The target was a cyclase, or possibly one domain of it.

Target sequence: MANFEVVTVVAAPPDQVFAVCLDAQAHTRSMASSSERAVDGKTSGELSLGDTVTFQARHFGLTWRLKARITAYDRPRRFVDEQESGPFKRWHHAHHFEPDGAGGTVMRDVIDFASPLGPVGRIVDRILLSRYMPHLIRVRNAYLAGTFG

Starting minibinder sequence: MNFSKKAKEYLALLAKLTANMDYMEEKYGIDFDGENGTLTPEDQKIADEVMKPTVIKWRKALDEVFAEEAAAQ

Predicted complex (target, then binder):
Amino acid sequence: MANFEVVTVVAAPPDQVFAVCLDAQAHTRSMASSSERAVDGKTSGELSLGDTVTFQARHFGLTWRLKARITAYDRPRRFVDEQESGPFKRWHHAHHFEPDGAGGTVMRDVIDFASPLGPVGRIVDRILLSRYMPHLIRVRNAYLAGTFG
Amino acid sequence: MNFSKKAKEYLALLAKLTANMDYMEEKYGIDFDGENGTLTPEDQKIADEVMKPTVIKWRKALDEVFAEEAAAQ
């Protein structure tokens, strides 16, 4: 079902890690190398259920926009953002936050996306997009983890 | 399955993007799928330059496929 999953251990309690992942300004700082900006929706503060934010970034020499909506919210354990408008046919990003048993958090990002043309598109996505997209998630996660320590 | 001309072009361009990634891995040692998983800023710059000409065409083809699918409903 999911295209890929990224697991990151962060030296902070789940409530703090959860909050920073929903902070649009922290997200743009974590992706500074792609010149990411929040350009519409709730561009500051902590996002809540039903909120949207539109991010604009540069990848492969082009400018991309993705409008994301928070469609599930269970603080501090889980939230989901889904593409409302953007370059995918579907984008679903589940964020899981579990205690690591030592005062930190095991953060798990489960990404399920689709391209057009049904099963054929999914095969090509596995070959191409599933090679690049985990890199972007890992860059964001390394930045956020670094803010705690 | 019979794909439209627009869908065939989209798929051909996607295959070219895959070939570009393979080329970068071979020529520059860039590993998109590596266990440490992050590109250096220099690797990212190379990736942007190599991919851009095909990504421009691919994004146009993607938009056309989306429009074609919407019109079929």

All structures and mutation effects described here were computed predictions rather than measurements.

## Variant 1: G37A

G37A, in a loop of the binder, was predicted to have a roughly neutral influence on binding. The glycine had only grazed target H135 and R138, and the alanine just brushed H135. The added methyl group apparently found little to rest against, and the starting sequence remained the best design so far.

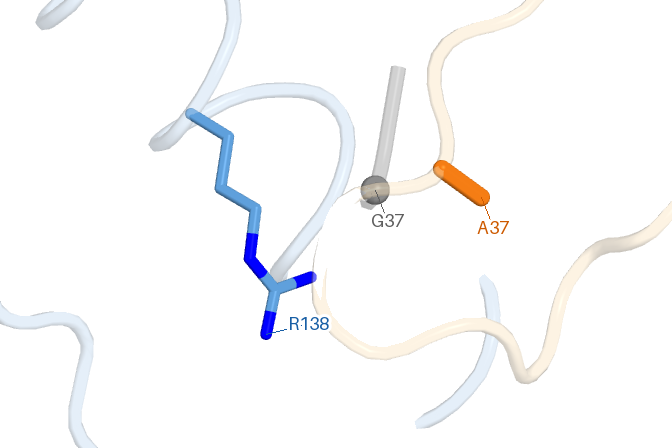
G37A beside target R138, with the old side chain in gray, the new one in orange and the target in blue. Only one of the repeated predictions is pictured each time, with dashes for its possible hydrogen bonds; the discussion ignores those that don't recur across predictions.

## Variant 2: R59W

With R59W in the binder's second helix, binding was expected to be far poorer. The arginine had lain against target L62 and W64 and hydrogen-bonded to the backbone of T63. Arginine suits such a spot because its flexible stem can cover hydrophobic groups while its tip reaches a backbone carbonyl. A rigid indole may have been unable to do both, but the variant could not be placed reliably. It was dropped.

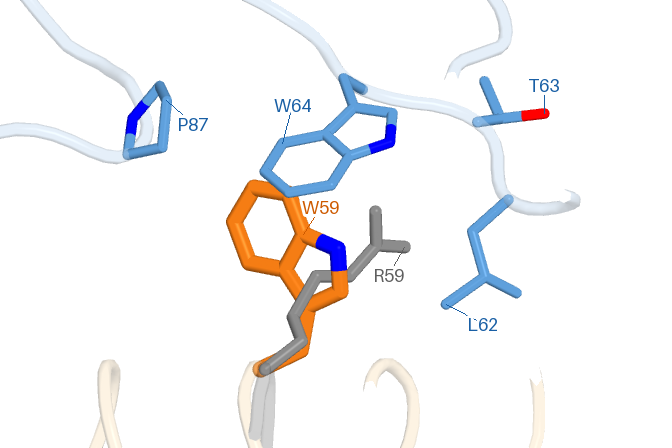
R59W with target L62, T63, W64 and P87.

## Variant 3: E69N

E69N was predicted to leave the binder less able to bind the target. Near the end of the second helix, the glutamate had formed a salt bridge with target K89, rested on P116 and accepted a hydrogen bond from the L117 backbone. Asparagine is shorter and uncharged, so it would forfeit the salt bridge and might fall short of the backbone. Its actual contacts were uncertain, and E69 stayed.

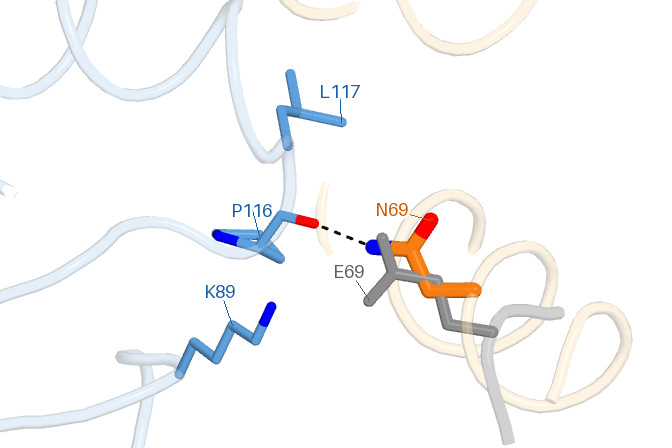
E69N with target K89, P116 and L117.

## Variant 4: R59V

Modelled in complex with the target, the R59V variant seemed a far weaker binder and was discarded. The model gave no dependable position for the valine. This short, branched side chain probably could not span target L62 and W64 as arginine had, and it had no donor for the T63 backbone. Hydrophobic character alone appeared insufficient here.

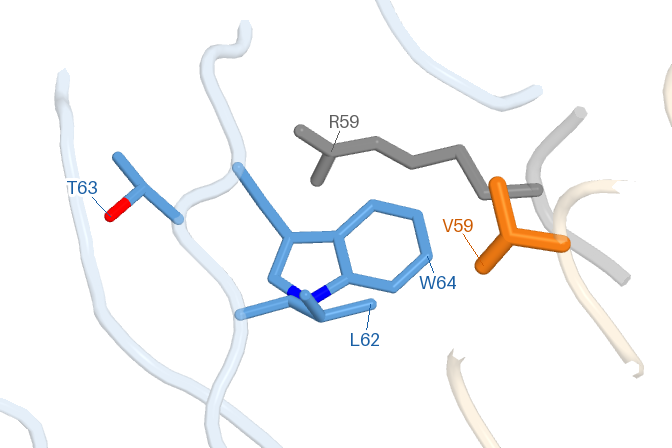
R59V with target L62, T63 and W64.

## Variant 5: T18V

T18V, in the binder's first helix, was computed to disfavor binding. The threonine had sat against target I127, while the valine's placement was unclear. The two side chains are nearly the same shape, with a methyl replacing a hydroxyl, which suggested that the hydroxyl mattered. The starting contacts did not show why. Threonine was retained.

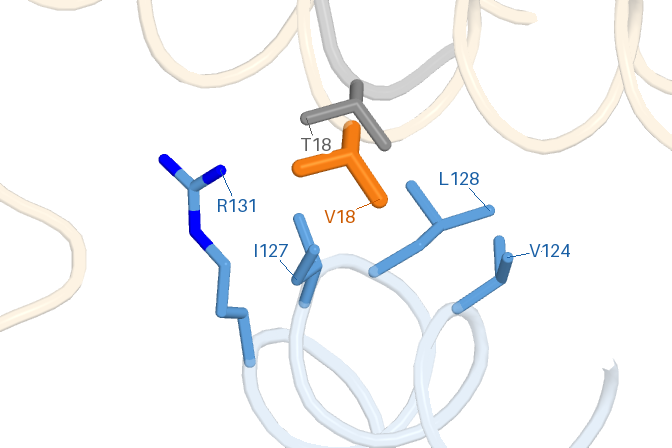
T18V laid onto the earlier design's pose, with target V124, I127, L128 and R131.

## Variant 6: L11V

Once L11V was made, predicted binding was poorer. Leucine had reached from the first helix to a hydrophobic patch formed by target L117 and V120. Valine is also nonpolar, but it has less reach and is less comfortable in a helix. Either could have contributed, though there was no trustworthy geometry to check, and the mutation was not kept.

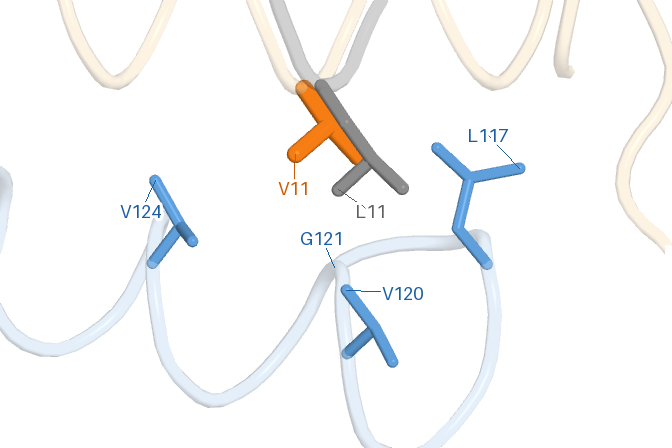
L11V with target L117, V120, G121 and V124.

## Variant 7: V55G

V55G left the starting design less able to bind, according to the prediction. From the second helix, valine had contacted target F60, L62 and W64. Glycine has no side chain to cover that hydrophobic cluster, and in this background the cover may have been needed. The new arrangement was unresolved, and the best design so far was unchanged.

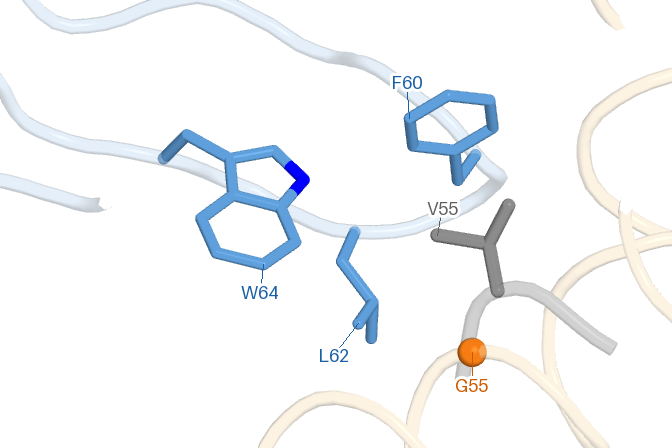
V55G with target F60, L62 and W64.

## Variant 8: Q44V

The modelled Q44V variant looked like a weaker binder and was set aside. The glutamine, in the second helix, had made only glancing contact with target H135 and Y132, and the valine could not be located with confidence. Such slight contacts did not explain the loss.

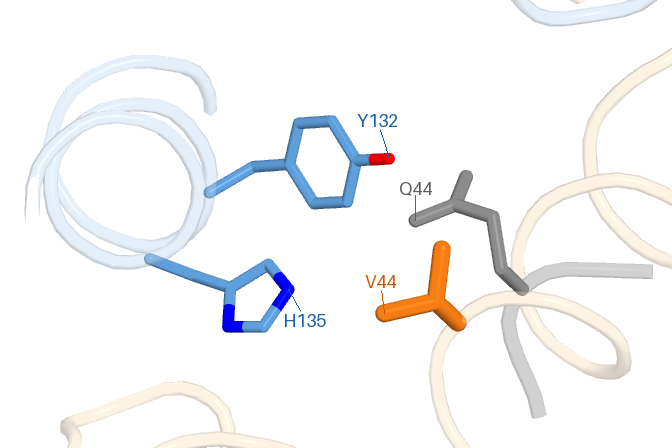
Q44V with target Y132 and H135.

## Variant 9: R59F

R59F was predicted to disfavor binding strongly, so arginine stayed again. A phenyl ring might seem a natural partner for target L62 and W64, but no reliable bound arrangement emerged. With tryptophan and valine also faring badly, the likely lesson was that this position needed some combination of arginine's reach, flexibility and polar tip.

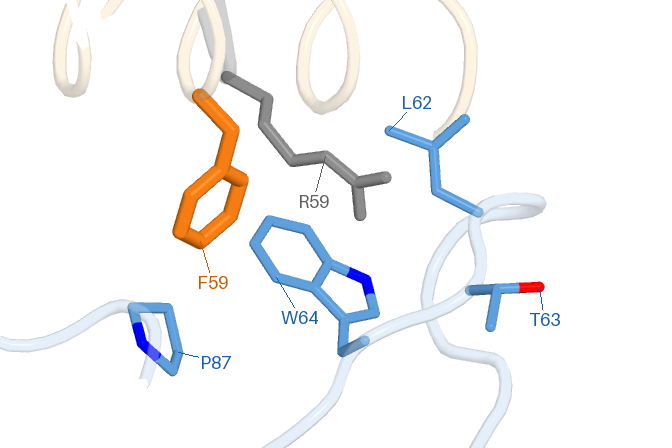
R59F laid onto the earlier design's pose, with target L62, T63, W64 and P87.

## Variant 10: T18M

With T18M, binding was expected to be poorer. Methionine offered a longer, flexible hydrophobic chain where threonine had met target I127, but where it settled was uncertain. Both nonpolar replacements had now lost ground, consistent with a preference for a small polar residue. The starting sequence was still the best design so far.

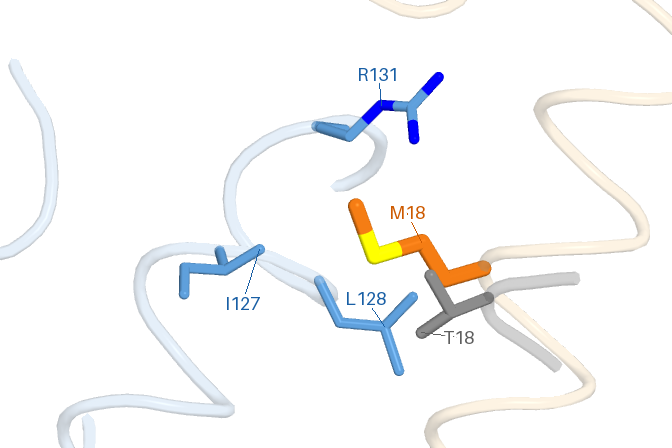
T18M with target I127, L128 and R131.

## Variant 11: L11H/D48L/K52T/R59N

The L11H/D48L/K52T/R59N variant was predicted to be far less able to bind and was rejected. None of its new contacts could be assigned reliably. L11H put a polar ring where leucine had met target L117 and V120, and D48L removed the carboxylate that had hydrogen-bonded to the target F60 backbone. K52T removed a lysine that had touched target G61 but also sat near the like charge of R58. R59N shortened the side chain that had lain across target L62 and W64. Earlier variants made binder positions 59 and 11 plausible suspects, but the effects could not be separated.

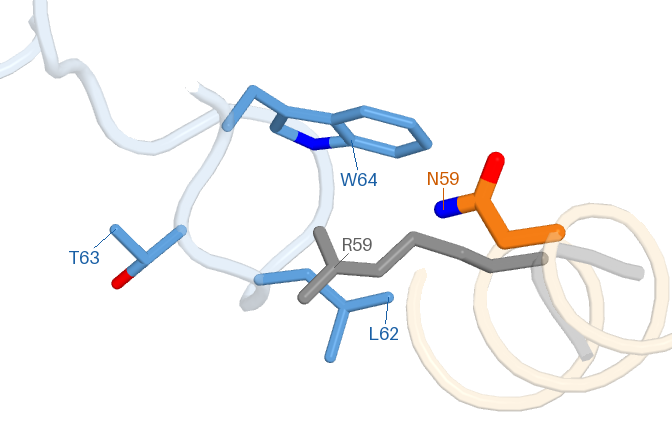
R59N laid onto the earlier design's pose, with target L62, T63 and W64.

## Variant 12: L14A

In the modelled complex, the L14A variant appeared to be a far stronger binder, and it became the best design so far. Leucine had contacted target V124 and L128, whereas alanine kept only V124.

The more telling changes lay elsewhere on the first helix. Binder Y10 moved from target P116 and L117 to V120 and V124, binder L11 picked up target I123, and binder A7 left target L117. One reading is that the bulky leucine had propped the helix away from the target, and alanine let its neighbors settle onto the hydrophobic surface. A residue that makes contacts can still be too large for its site.

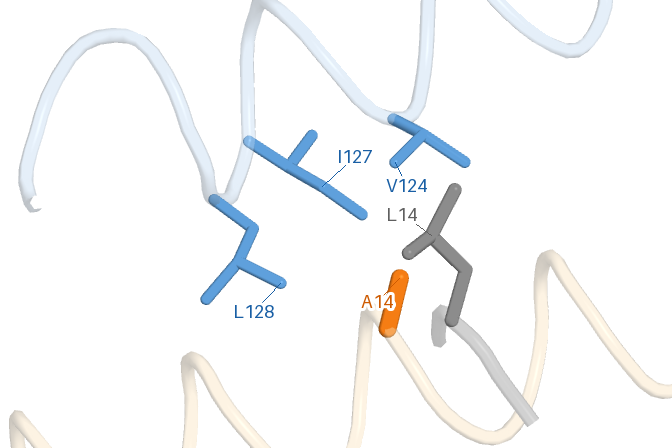
L14A with target V124, I127 and L128.

## Variant 13: V55G

V55G, now made on top of L14A, was predicted to favor binding and was carried forward. In this background, valine had rested on target F60 and L62 without reaching W64, and glycine only skimmed F60 and L62. Elsewhere, binder F3 gained target I123, A14 gained target L128, and L17 gained target F60. In exchange, binder T18 lost target I127, while G37 lost a backbone hydrogen bond and L39 a packing contact, both with target H135.

The same mutation had hurt the starting design, so its effect depended on position 14. Perhaps the valine was useful packing in the original fit, but obstructed further settling once the first helix had shifted.

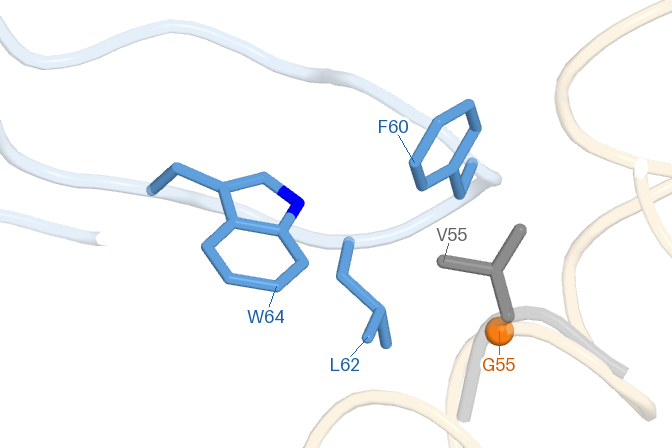
V55G with target F60, L62 and W64.

## Variant 14: G37A/K52G/V65L/F66L

With G37A/K52G/V65L/F66L added, binding was expected to be better, and this became the best design so far. Binder A37 nestled against target R138 and V139, which glycine had only grazed. K52G traded the lysine's contact with target G61 for a light touch on F60 and G61. Binder L65 kept target L117 but lost P116, while L66 covered target P116 and L117 in place of phenylalanine's spread over P87, F88, K89 and P116.

Binder F3 also gained target P119 and Y10 regained target L117, while A7 lost target V120 and A14 lost target V124 and L128. Closer loop packing and a good fit of the leucines around target L117 may have helped, but no single mutation could be credited. G37A had been neutral alone, in a different background.

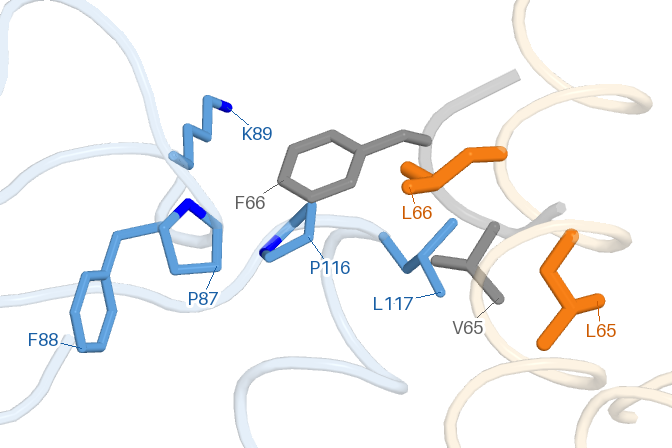
V65L/F66L with target P87, F88, K89, P116 and L117.

## Variant 15: W58F

W58F was predicted to leave the binder about as able to bind as before. Tryptophan had reached from the second helix to target F60, W64 and L128. Phenylalanine kept those partners and added target V124, which binder A14 also regained. The smaller aromatic ring seemed to serve this hydrophobic site equally well, and with no clear advantage it was not adopted.

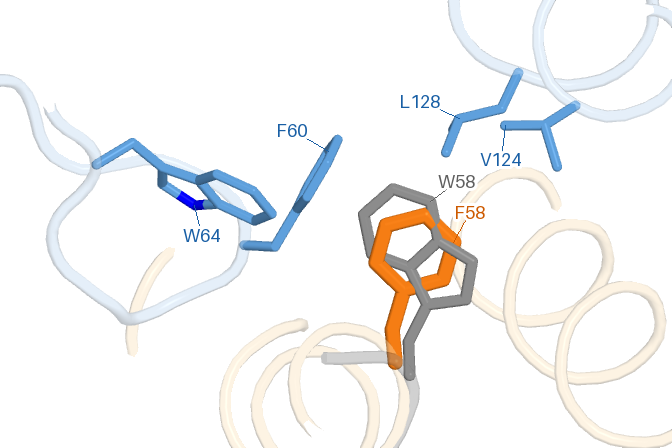
W58F with target F60, W64, V124 and L128.

## Variant 16: I56K

Modelled with the target, the I56K variant seemed essentially no different as a binder. Isoleucine and lysine each made only marginal contact with target L62. The position probably lay at the rim of the interface, where a charge could stay in water. I56 was retained.

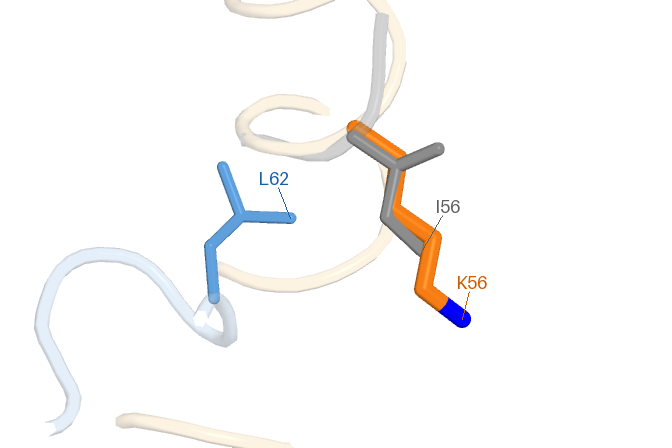
I56K beside target L62.

## The best design overall

The best design was variant 14, which carried L14A/G37A/K52G/V55G/V65L/F66L. It was predicted to bind far better than the start, with a confidently modelled interface.

Final sequence: MNFSKKAKEYLALAAKLTANMDYMEEKYGIDFDGENATLTPEDQKIADEVMGPTGIKWRKALDELLAEEAAAQ

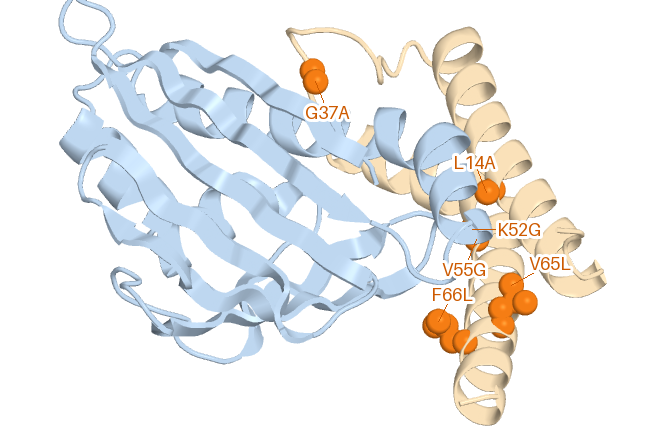
The whole final complex, with the target in pale blue, the binder in pale orange and side chains that differ from the start as orange spheres.

## What this target wanted

The predictions favored hydrophobic coverage of the target from P116 to L128. Binder F3, Y10 and L11 supplied aromatic and aliphatic side chains around target V120, while binder L65 and L66 met target L117. The neighboring target patch of F60, L62 and W64 was covered by binder L17, M51, W58 and R59. Position 58 accepted either aromatic residue tried, whereas position 59 strongly favored arginine, even though its hydrogen bond to target T63 was absent from the final model.

Acidic residues matched the target's arginines, with binder D22, E25 and D33 forming salt bridges to R131, and binder D48 to R58. Binder T18 hydrogen-bonded to the target I127 backbone, a possible reason for keeping its hydroxyl. Nonpolar binder M21, F32, A37 and L39 lined the target's helical surface from R131 to V139.

The predictions also favored leaving room, with alanine at binder position 14 and, once that was present, glycine at 55. In the starting background they disfavored hydrophobic replacements for T18 or R59, valine at 11 or 44, and asparagine at 69, although E69 was not among the final contacts. Overall, they favored keeping those side chains while avoiding excess bulk at positions 14 and 55.